A surface that mixes exposed hydrocarbon with charged groups poses a chemical problem: a binder must displace water from the nonpolar parts without leaving buried charges short of partners. The site examined on holo-[acyl-carrier-protein] synthase was of this kind, with aromatic, acidic and basic side chains lying beside a glycine-rich loop.

The target sequence was: MITGIGIDITELDRVEKHVDDDVFIRRVLTPEERECFSSLSRKRKVEFLAGRFSAKEAYAKARGTGIGADVSFQDVTVLNDPEGRPFLKKTDIQNERVHLSITHTDRSAAAFCVIESLSC

The starting antibody Fv was: VH: EVQLVQSGAEVKKPGSSVKVSCKASGGTDDVYSFSWVRQAPGQGLEWMGVIIHFLEKTNYAQKFQGRVTITADESTSTAYMELSSLRSEDTAVYYCARREFNYPYFDSWGQGTLVTVSS VL: NFMLTQPHSVSESPGKTVTISCTRSSGSIGKNGLQWYQQRPGSAPTTVIYENTKRPSGVPDRFSGSIDSSSNSASLTISGLKTEDEADYYCQSGEYASYIMVFGGGTKLTVL

Predicted structure:
């Protein structure tokens, strides 16, 4: 059963102002995400940072909590599987499946999150 | 430690506009958002709206939609609230409050700005 | 949209314990994080409880917060009441999907 949905859109030019700001990057990205981030070109860094920001916001919206209560930027890691599909890691996810999609244009990144309760 | 300093008290006529400023100092790179909250004399706290300042994303309480504009200047760590078409019931103390990353509460409040709307 | 309902006033003697309630009209209390603010006359509010039960640094442990899911309410409990605890207290939560922050109506605490 779907228990939550969330969507978020982030403008790339706003994120680009912060792509060299180590303090901001460390707040938004977890250590695992920063490993992926560090090897990217500047254009890909902006897309990655915006996409991860939007993904975490979309997830927090789907949870109904927003960033802060149960969902911090550091509690949530967004990675890609071998086929390049985004997935979300959080240590306290139980009996739920989180579906995530991330896309971008030349101006925006967007993320969509669906939370599905596993059977009862 | 973040300190929020607001602009001074204002006296306005009905039908005019007011713009209140809120400057953050100390720890300003921790700022996630600014909210504006008002309090009419003898009444409770009323949330007006929020800005996530580095993205310039805003949301306003339905009651103020169309009359309130919240902006921010990231370079000066300053948020602004403009309320238009003022009426006598807009007489209140206007507070700014900031939220840092990863915390869902207002960790710092400005001193308040009294706006008096009178003929 | 939801409302947070608080009693208009409560009173108690110094040294005693008082509990201030905050009831949510729809949706689960505490799911979005429930905050408590203290406001003394002529002053800006300050946070005494965040995320349902947590105290900011510098807030005495005689302030505690709790959630009761069965009544869909939150409580601020102040033990060992002092005259300086006389203030207005507001609960606050939000509906994150709409970026909306909601305050309760406020409770005047009188320490007699």
């Amino acid at each position: 059963m779907i228990t939550g949905i969330g969507i978020d859109i982030t403008e790339l030019d706003r994120v680009e102002k912060h792509v060299d700001d180590d303090v901001f990057i460390r707040r938004v990205l977890t250590p695992e995400e920063r490993e992926c981030f560090s090897s990217l070109s500047r254009k890909r860094k902006v897309e990655f940072l915006a996409g991860r920001f939007s993904a975490k916001e979309a997830y927090a919206k789907a949870r109904g909590t927003g960033i802060g209560a149960d969902v911090s930027f550091q509690d949530v890691t967004v990675l890609n599987d071998p086929e390049g599909r985004p997935f979300l890691k959080k240590t306290d996810i139980q009996n739920e499946r989180v579906h995530l999609s991330i896309t971008h244009t030349d101006r925006s990144a967007a993320a969509f999150c669906v939370i599905e309760s596993l059977s009862c | 430690e973040v300190q929020l300093v607001q602009s001074g008290a204002e006296v306005k006529k009905p039908g005019s506009s007011v713009k209140v400023s809120c400057k953050a100092s100390g720890g300003t790179d921790d700022v996630y958002s600014f909210s504006w909250v008002r309090q009419a004399p003898g009444q409770g706290l009323e949330w007006m709206g929020v800005i996530i300042h580095f993205l310039e994303k805003t949301n306003y309480a339905q009651k103020f939609q169309g009359r309130v504009t919240i902006t921010a200047d990231e370079s000066t760590s300053t948020a602004y609230m403009e309320l238009s078409s003022l009426r006598s019931e807009d007489t209140a103390v206007y507070y700014c409050a900031r939220r840092e990353f990863n915390y869902p509460y207002f960790d710092s409040w400005g001193q308040g700005t009294l706006v008096t709307v009178s003929s | 949209n939801f409302m947070l309902t608080q009693p208009h006033s409560v009173s108690e003697s110094p040294g005693k314990t008082v509990t201030i309630s905050c009831t949510r009209s729809s949706g689960s209390i505490g799911k979005n994080g429930l905050q408590w603010y203290q406001q003394r006359p002529g002053s800006a509010p300050t946070t005494v409880i965040y995320e349902n039960t947590k105290r900011p640094s510098g807030v005495p442990d005689r302030f505690s917060g709790s959630i009761d899911s069965s009544s869909n309410s939150a409580s601020l409990t102040i033990s060992g009441l002092k005259t300086e605890d006389e203030a207005d207290y507001y609960c606050q939560s939000g509906e994150y999907a709409s970026y909306i922050m909601v305050f309760g109506g406020g409770t005047k605490l009188t320490v007699l």

All structures and outcomes described here were computational predictions, evaluated at the interface, and none was measured. Binder residues are marked HC (heavy chain) or LC (light chain), and unmarked residues belong to the target. Numbering runs sequentially along each chain.

The first mutant, HC V31L, weakened the modelled interaction. It lengthened a nonpolar side chain in CDR-H1, but neither it nor the starting design could be placed reliably on the target, so contacts could not explain the result.

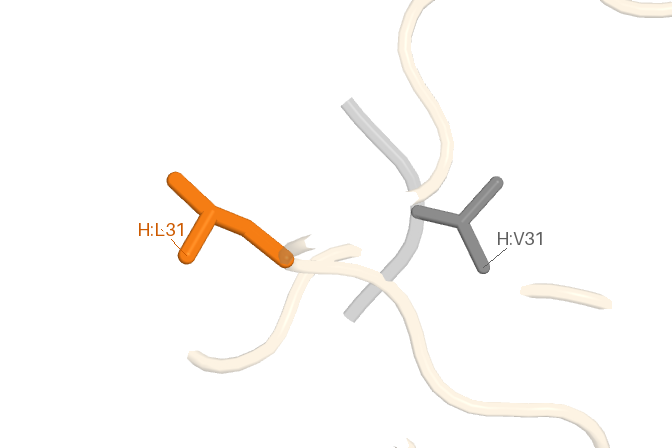
HC V31L, with the old binder laid onto the new pose, the old side chain gray and the new one orange; target residues, blue elsewhere, are too distant to be drawn. Dashes in these pictures mark polar contacts in a single prediction; only those that persist from model to model count as bonds in the text.

HC Y32L was computed to be unfavorable relative to the starting design. The change removed an aromatic ring and its hydroxyl from CDR-H1, although the binding mode was too uncertain to show what either had contributed.

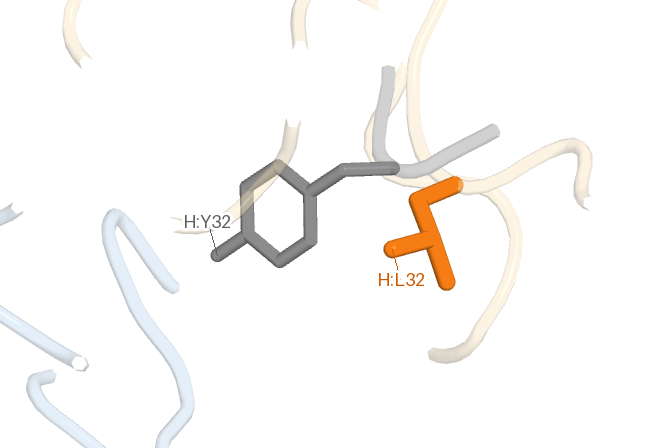
HC Y32L, with the old binder laid onto the new pose and no target residue near enough to be drawn.

Combining HC D30G, E56G and Y103E made the modelled interaction weaker. CDR-H1 and CDR-H2 each lost a carboxylate while CDR-H3 gained one. The complex remained poorly defined, and no individual change could be blamed.

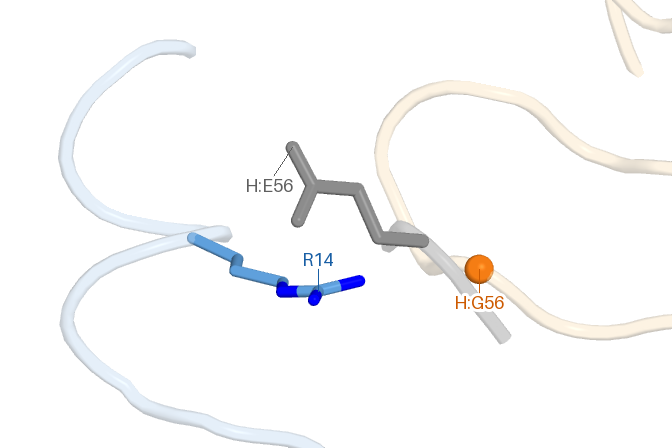
HC E56G, from the triple mutant, with target Arg14.

HC K57R, HC E100D and LC Y96G together strengthened the modelled interaction, and this mutant became the best design so far. A defined binding mode emerged, in which HC Arg57 of CDR-H2 formed a salt bridge with Asp8 and a hydrogen bond to the Ile9 backbone, despite the nearby positive charge of Lys61. A guanidinium group suits this role because it donates hydrogen bonds in several directions. HC Asp100 had no consistent partner, while LC Gly96 of CDR-L3 grazed Gly64, Thr65 and Gly66, where removing a bulky ring may have allowed closer approach. The individual contributions could not be separated, and all three changes were carried forward.

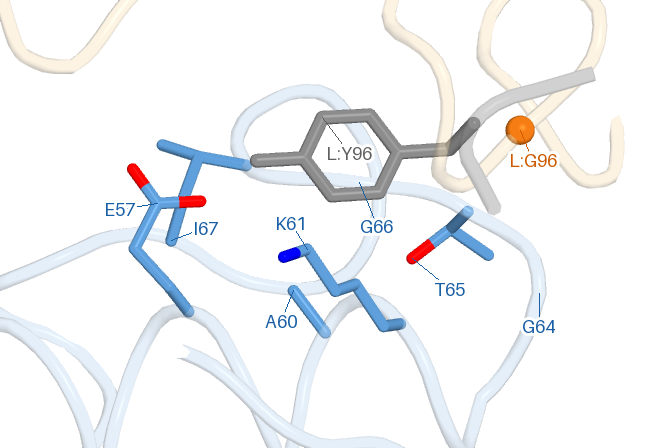
LC Y96G with target Glu57, Ala60, Lys61 and the loop from Gly64 to Ile67.

With LC G33I, the modelled interaction became weaker than in the best design so far. The CDR-L1 glycine had just reached Ala69, and the mutant could not be positioned reliably. There was perhaps too little room for a branched side chain against this loop.

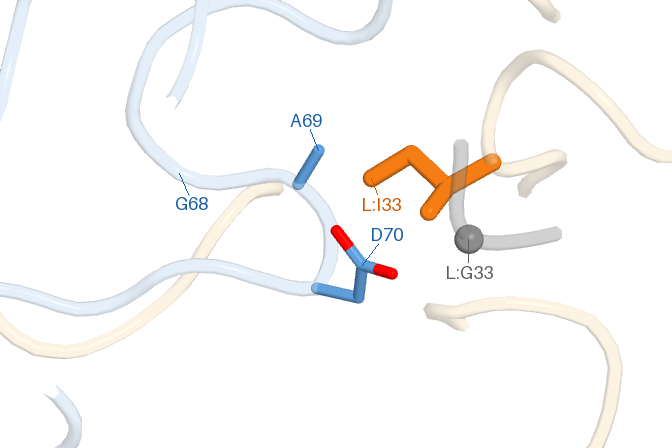
LC G33I with target Gly68, Ala69 and Asp70.

HC R99I was computed to be strongly unfavorable. The CDR-H3 arginine had formed a hydrogen bond to the backbone of Ile67, which an isoleucine side chain cannot do. Losing this anchor plausibly explained why the binding mode became uncertain.

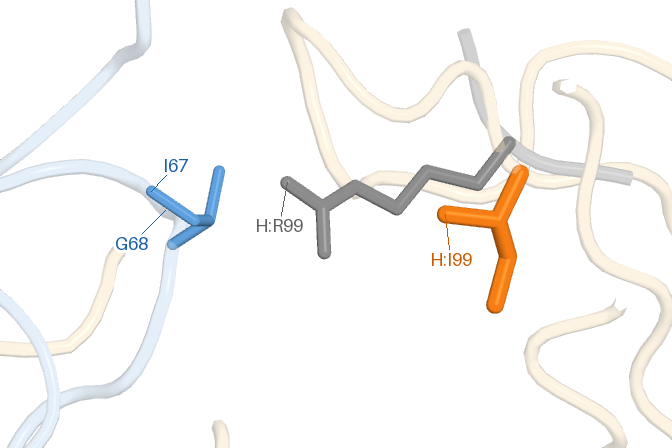
HC R99I with target Ile67 and Gly68.

HC F101E made the modelled interaction much weaker. The CDR-H3 phenylalanine had rested against Phe24, Arg27 and Phe73, whereas the mutant gave no dependable complex. The cost of stripping water from a carboxylate beside aromatic rings probably outweighed any attraction to Arg27.

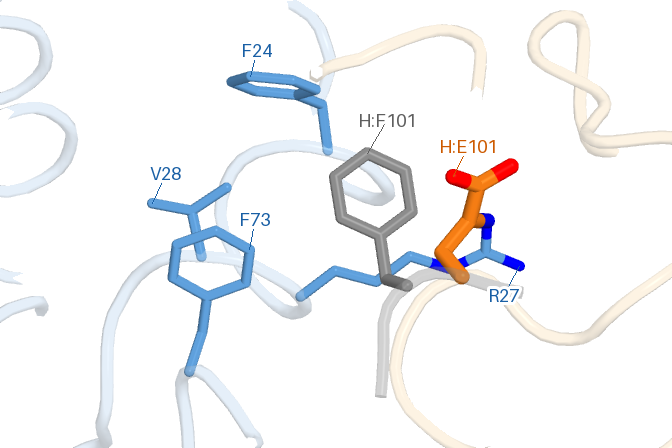
HC F101E with target Phe24, Arg27, Val28 and Phe73.

In CDR-H2, HC L55F was computed to be unfavorable. Leucine had fitted against Thr10, Arg14 and Phe53, and with phenylalanine the placement of the antibody became doubtful. Since both side chains are hydrophobic, the size or rigidity of the ring was the likelier cause.

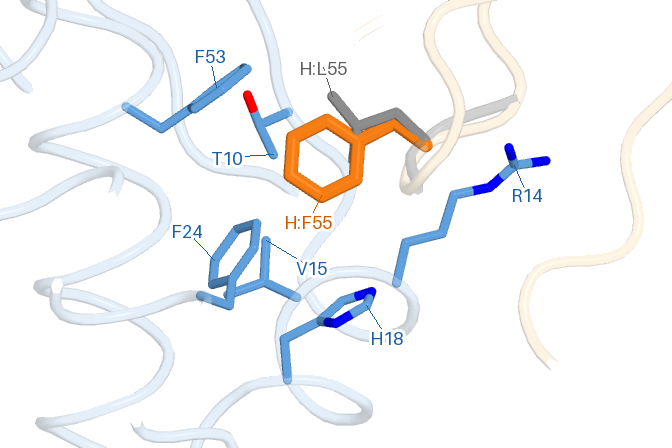
HC L55F with target Thr10, Arg14, Val15, His18, Phe24 and Phe53.

HC L55M left the modelled interaction essentially unchanged. Methionine kept the contacts with Thr10, Arg14 and Phe53, suggesting that a flexible nonpolar chain of similar volume could fill the same space. Leucine was retained.

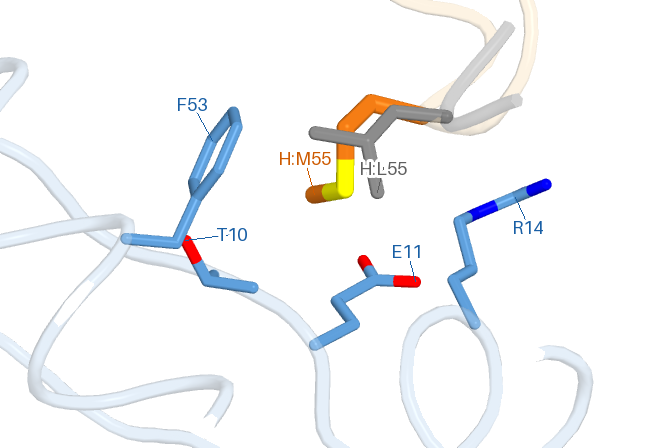
HC L55M with target Thr10, Glu11, Arg14 and Phe53.

With HC N102L, the modelled interaction weakened sharply. This CDR-H3 asparagine had made no persistent contact with the target, and the mutant had no reliable binding mode, so the contacts did not explain the loss. A role for the amide in shaping the loop was one possibility.

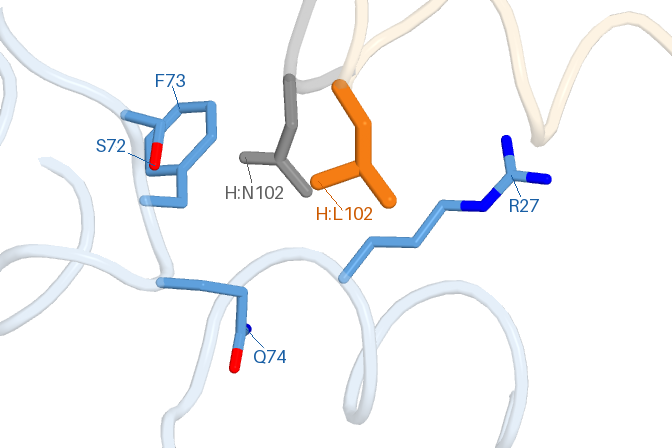
HC N102L with target Arg27, Ser72, Phe73 and Gln74.

The mutant carrying HC D29F, LC G96Q and LC A97Y was computed to be unfavorable. HC Asp29 had lain against Val23, LC Gly96 had skimmed the loop from Gly64 to Gly66, and LC Ala97 had met Lys61. Every change added bulk, so crowding may have caused the loss of a defined complex, although it could not be traced to one position.

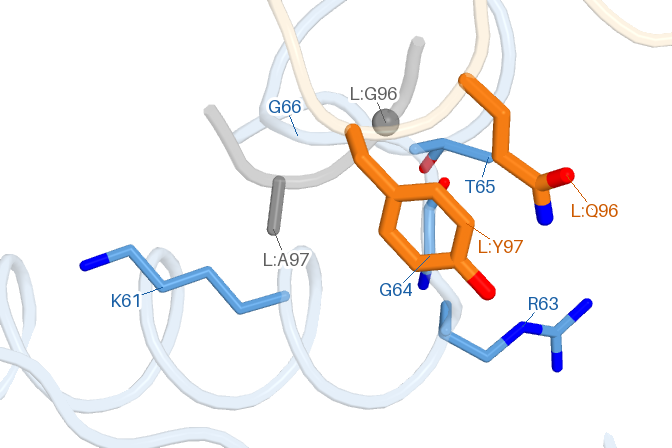
LC G96Q and A97Y with target Lys61, Arg63, Gly64, Thr65 and Gly66.

HC F101D was computed to be highly unfavorable. The ring that had met Phe24, Arg27 and Phe73 gave way to a short acidic side chain, and the antibody no longer settled into a clear position. As with glutamate, a negative charge seemed poorly suited to this largely nonpolar patch.

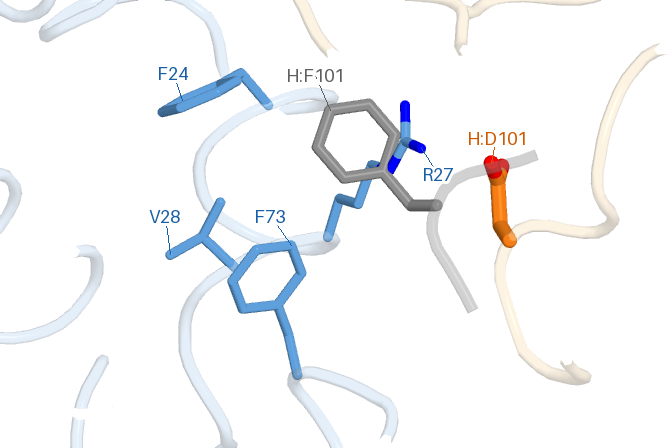
HC F101D with target Phe24, Arg27, Val28 and Phe73.

Made alone, HC E56G was computed to be roughly neutral and was not adopted. The CDR-H2 glutamate had lain along Arg14 and formed a salt bridge with it. Glycine scarcely reached that residue, and HC Leu55 lost its own contact with Arg14. The ion pair apparently contributed little overall, as can happen when water solvates both partners well.

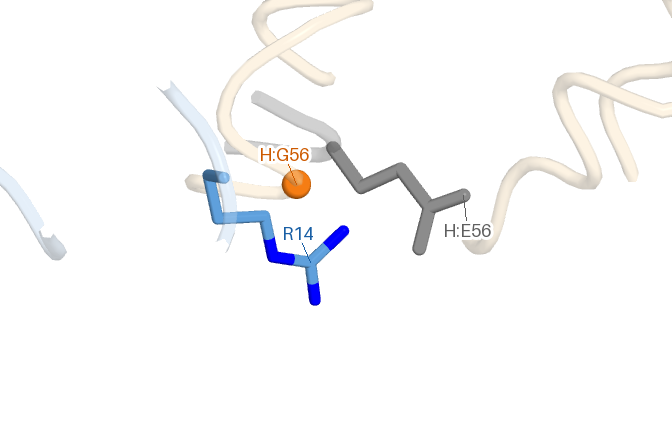
HC E56G with target Arg14.

HC Y32R greatly weakened the modelled interaction. The CDR-H1 tyrosine had formed a hydrogen bond to Glu57 while resting against Phe73. Arginine might have paired with Glu57, yet the mutant's binding mode was unresolved. A flexible, charged chain presumably could not replace a ring that served both a polar and an aromatic neighbor.

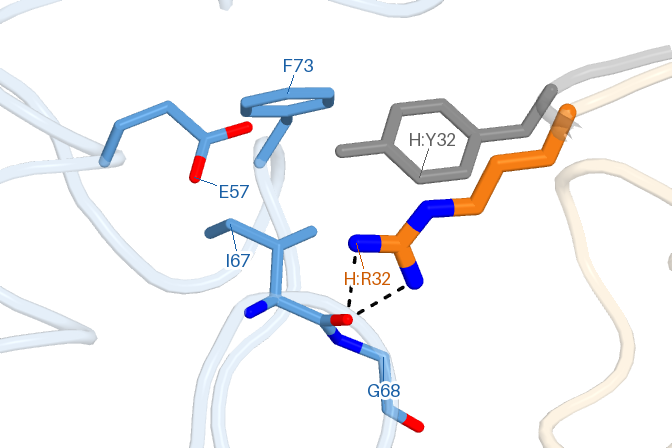
HC Y32R with target Glu57, Ile67, Gly68 and Phe73.

LC K31Y, in CDR-L1, was computed to be unfavorable. Lysine had only brushed Arg63 and Thr65, and with tyrosine the complex became ill defined. Such slight contacts offered no clear explanation.

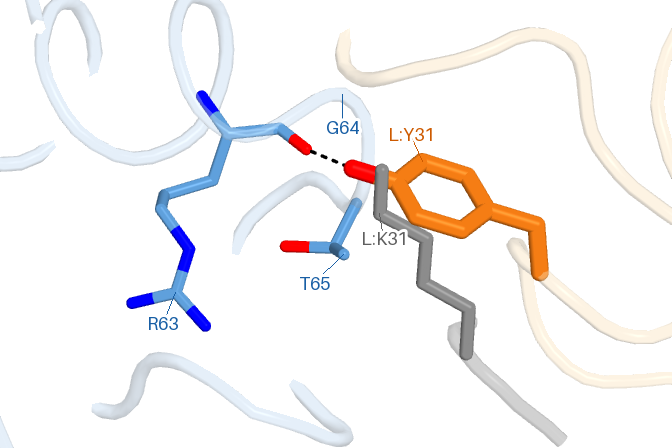
LC K31Y with target Arg63, Gly64 and Thr65.

With HC F101L, the modelled interaction became stronger, and the change was carried forward. Leucine kept the contact with Phe73 but gave up those with Phe24 and Arg27. Around it, HC Val31 came to lie against Phe24 and HC Asn102 against Phe73, while HC Tyr32 lost both its hydrogen bond to Glu57 and its contact with Phe73. Unlike the two acids tried here, leucine preserved nonpolar character, and its smaller size may have let neighboring residues settle more closely on the aromatic patch.

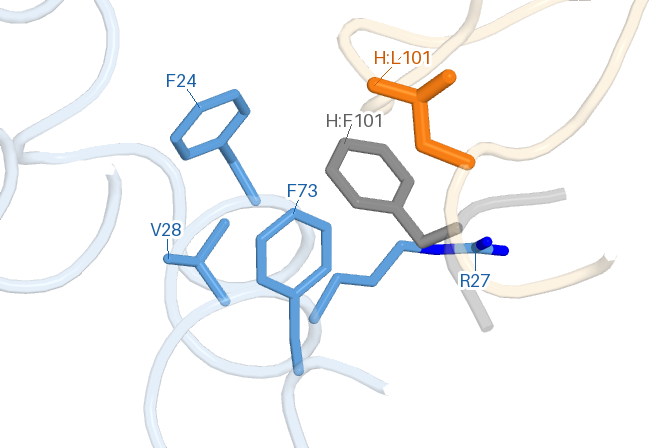
HC F101L with target Phe24, Arg27, Val28 and Phe73.

HC V31L, now made on the best design so far, was computed to be favorable and was kept. Valine had touched Phe24 and Phe73, and leucine retained both while extending to Arg27 and Val28, probably filling the patch more completely. The same change had weakened the modelled interaction of the starting design, so its value evidently depended on the intervening changes, which may have positioned CDR-H1 or made room for it.

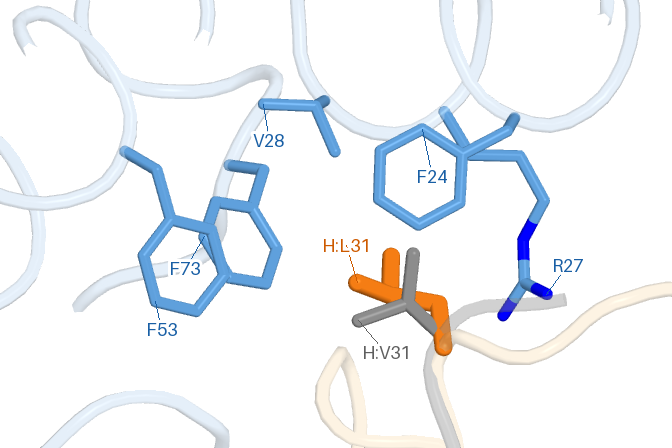
HC V31L with target Phe24, Arg27, Val28, Phe53 and Phe73.

This last mutant was the best design overall, carrying HC V31L, K57R, E100D and F101L together with LC Y96G. Its modelled interaction was far stronger than that of the starting design, although the interface was predicted with only moderate confidence.

Its sequence was: VH: EVQLVQSGAEVKKPGSSVKVSCKASGGTDDLYSFSWVRQAPGQGLEWMGVIIHFLERTNYAQKFQGRVTITADESTSTAYMELSSLRSEDTAVYYCARRDLNYPYFDSWGQGTLVTVSS VL: NFMLTQPHSVSESPGKTVTISCTRSSGSIGKNGLQWYQQRPGSAPTTVIYENTKRPSGVPDRFSGSIDSSSNSASLTISGLKTEDEADYYCQSGEGASYIMVFGGGTKLTVL

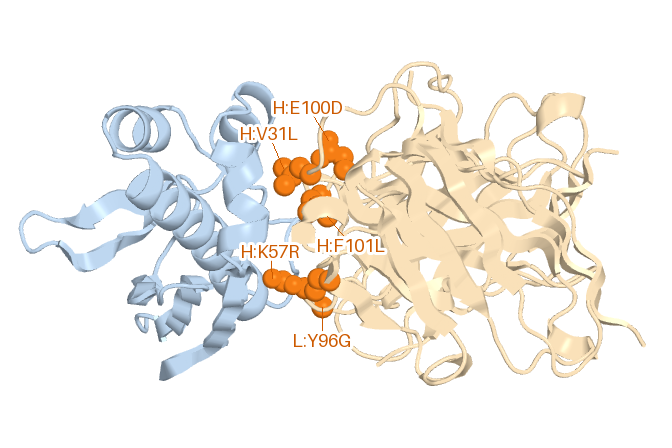
The final complex, with the target pale blue, the binder pale orange and the side chains that differ from the start as orange spheres.

The predictions favored a nonpolar center flanked by polar anchors. At the center, leucines at HC 31 and HC 101 suited the patch around Phe24 and Phe73, although the former helped only in the later background and the latter was not among the final design's principal contacts. HC 55 accepted leucine or methionine against Phe53, and HC Phe54, which was never varied, covered His18, Phe24 and Phe53. Among the anchors, the predictions favored keeping HC Arg99 and HC Asn102, which in the final model formed hydrogen bonds to the backbones of Ile67 and Phe73, respectively. HC Arg57 paired with Asp8 and HC Asp100 with Arg27, but these changes were only tested jointly with LC Y96G. Further salt bridges linked HC Asp29 to Arg27, HC Glu74 to Lys17 and HC Glu56 to Arg14, the last appearing dispensable, while LC Tyr99 formed a hydrogen bond to Glu57. The predictions disfavored acids at HC 101, a phenyl ring at HC 55, aliphatic replacements at HC 99 or HC 102, and leucine or arginine in place of HC Tyr32. Where the light chain faced the glycine-rich loop, they favored keeping small residues small and avoiding added bulk.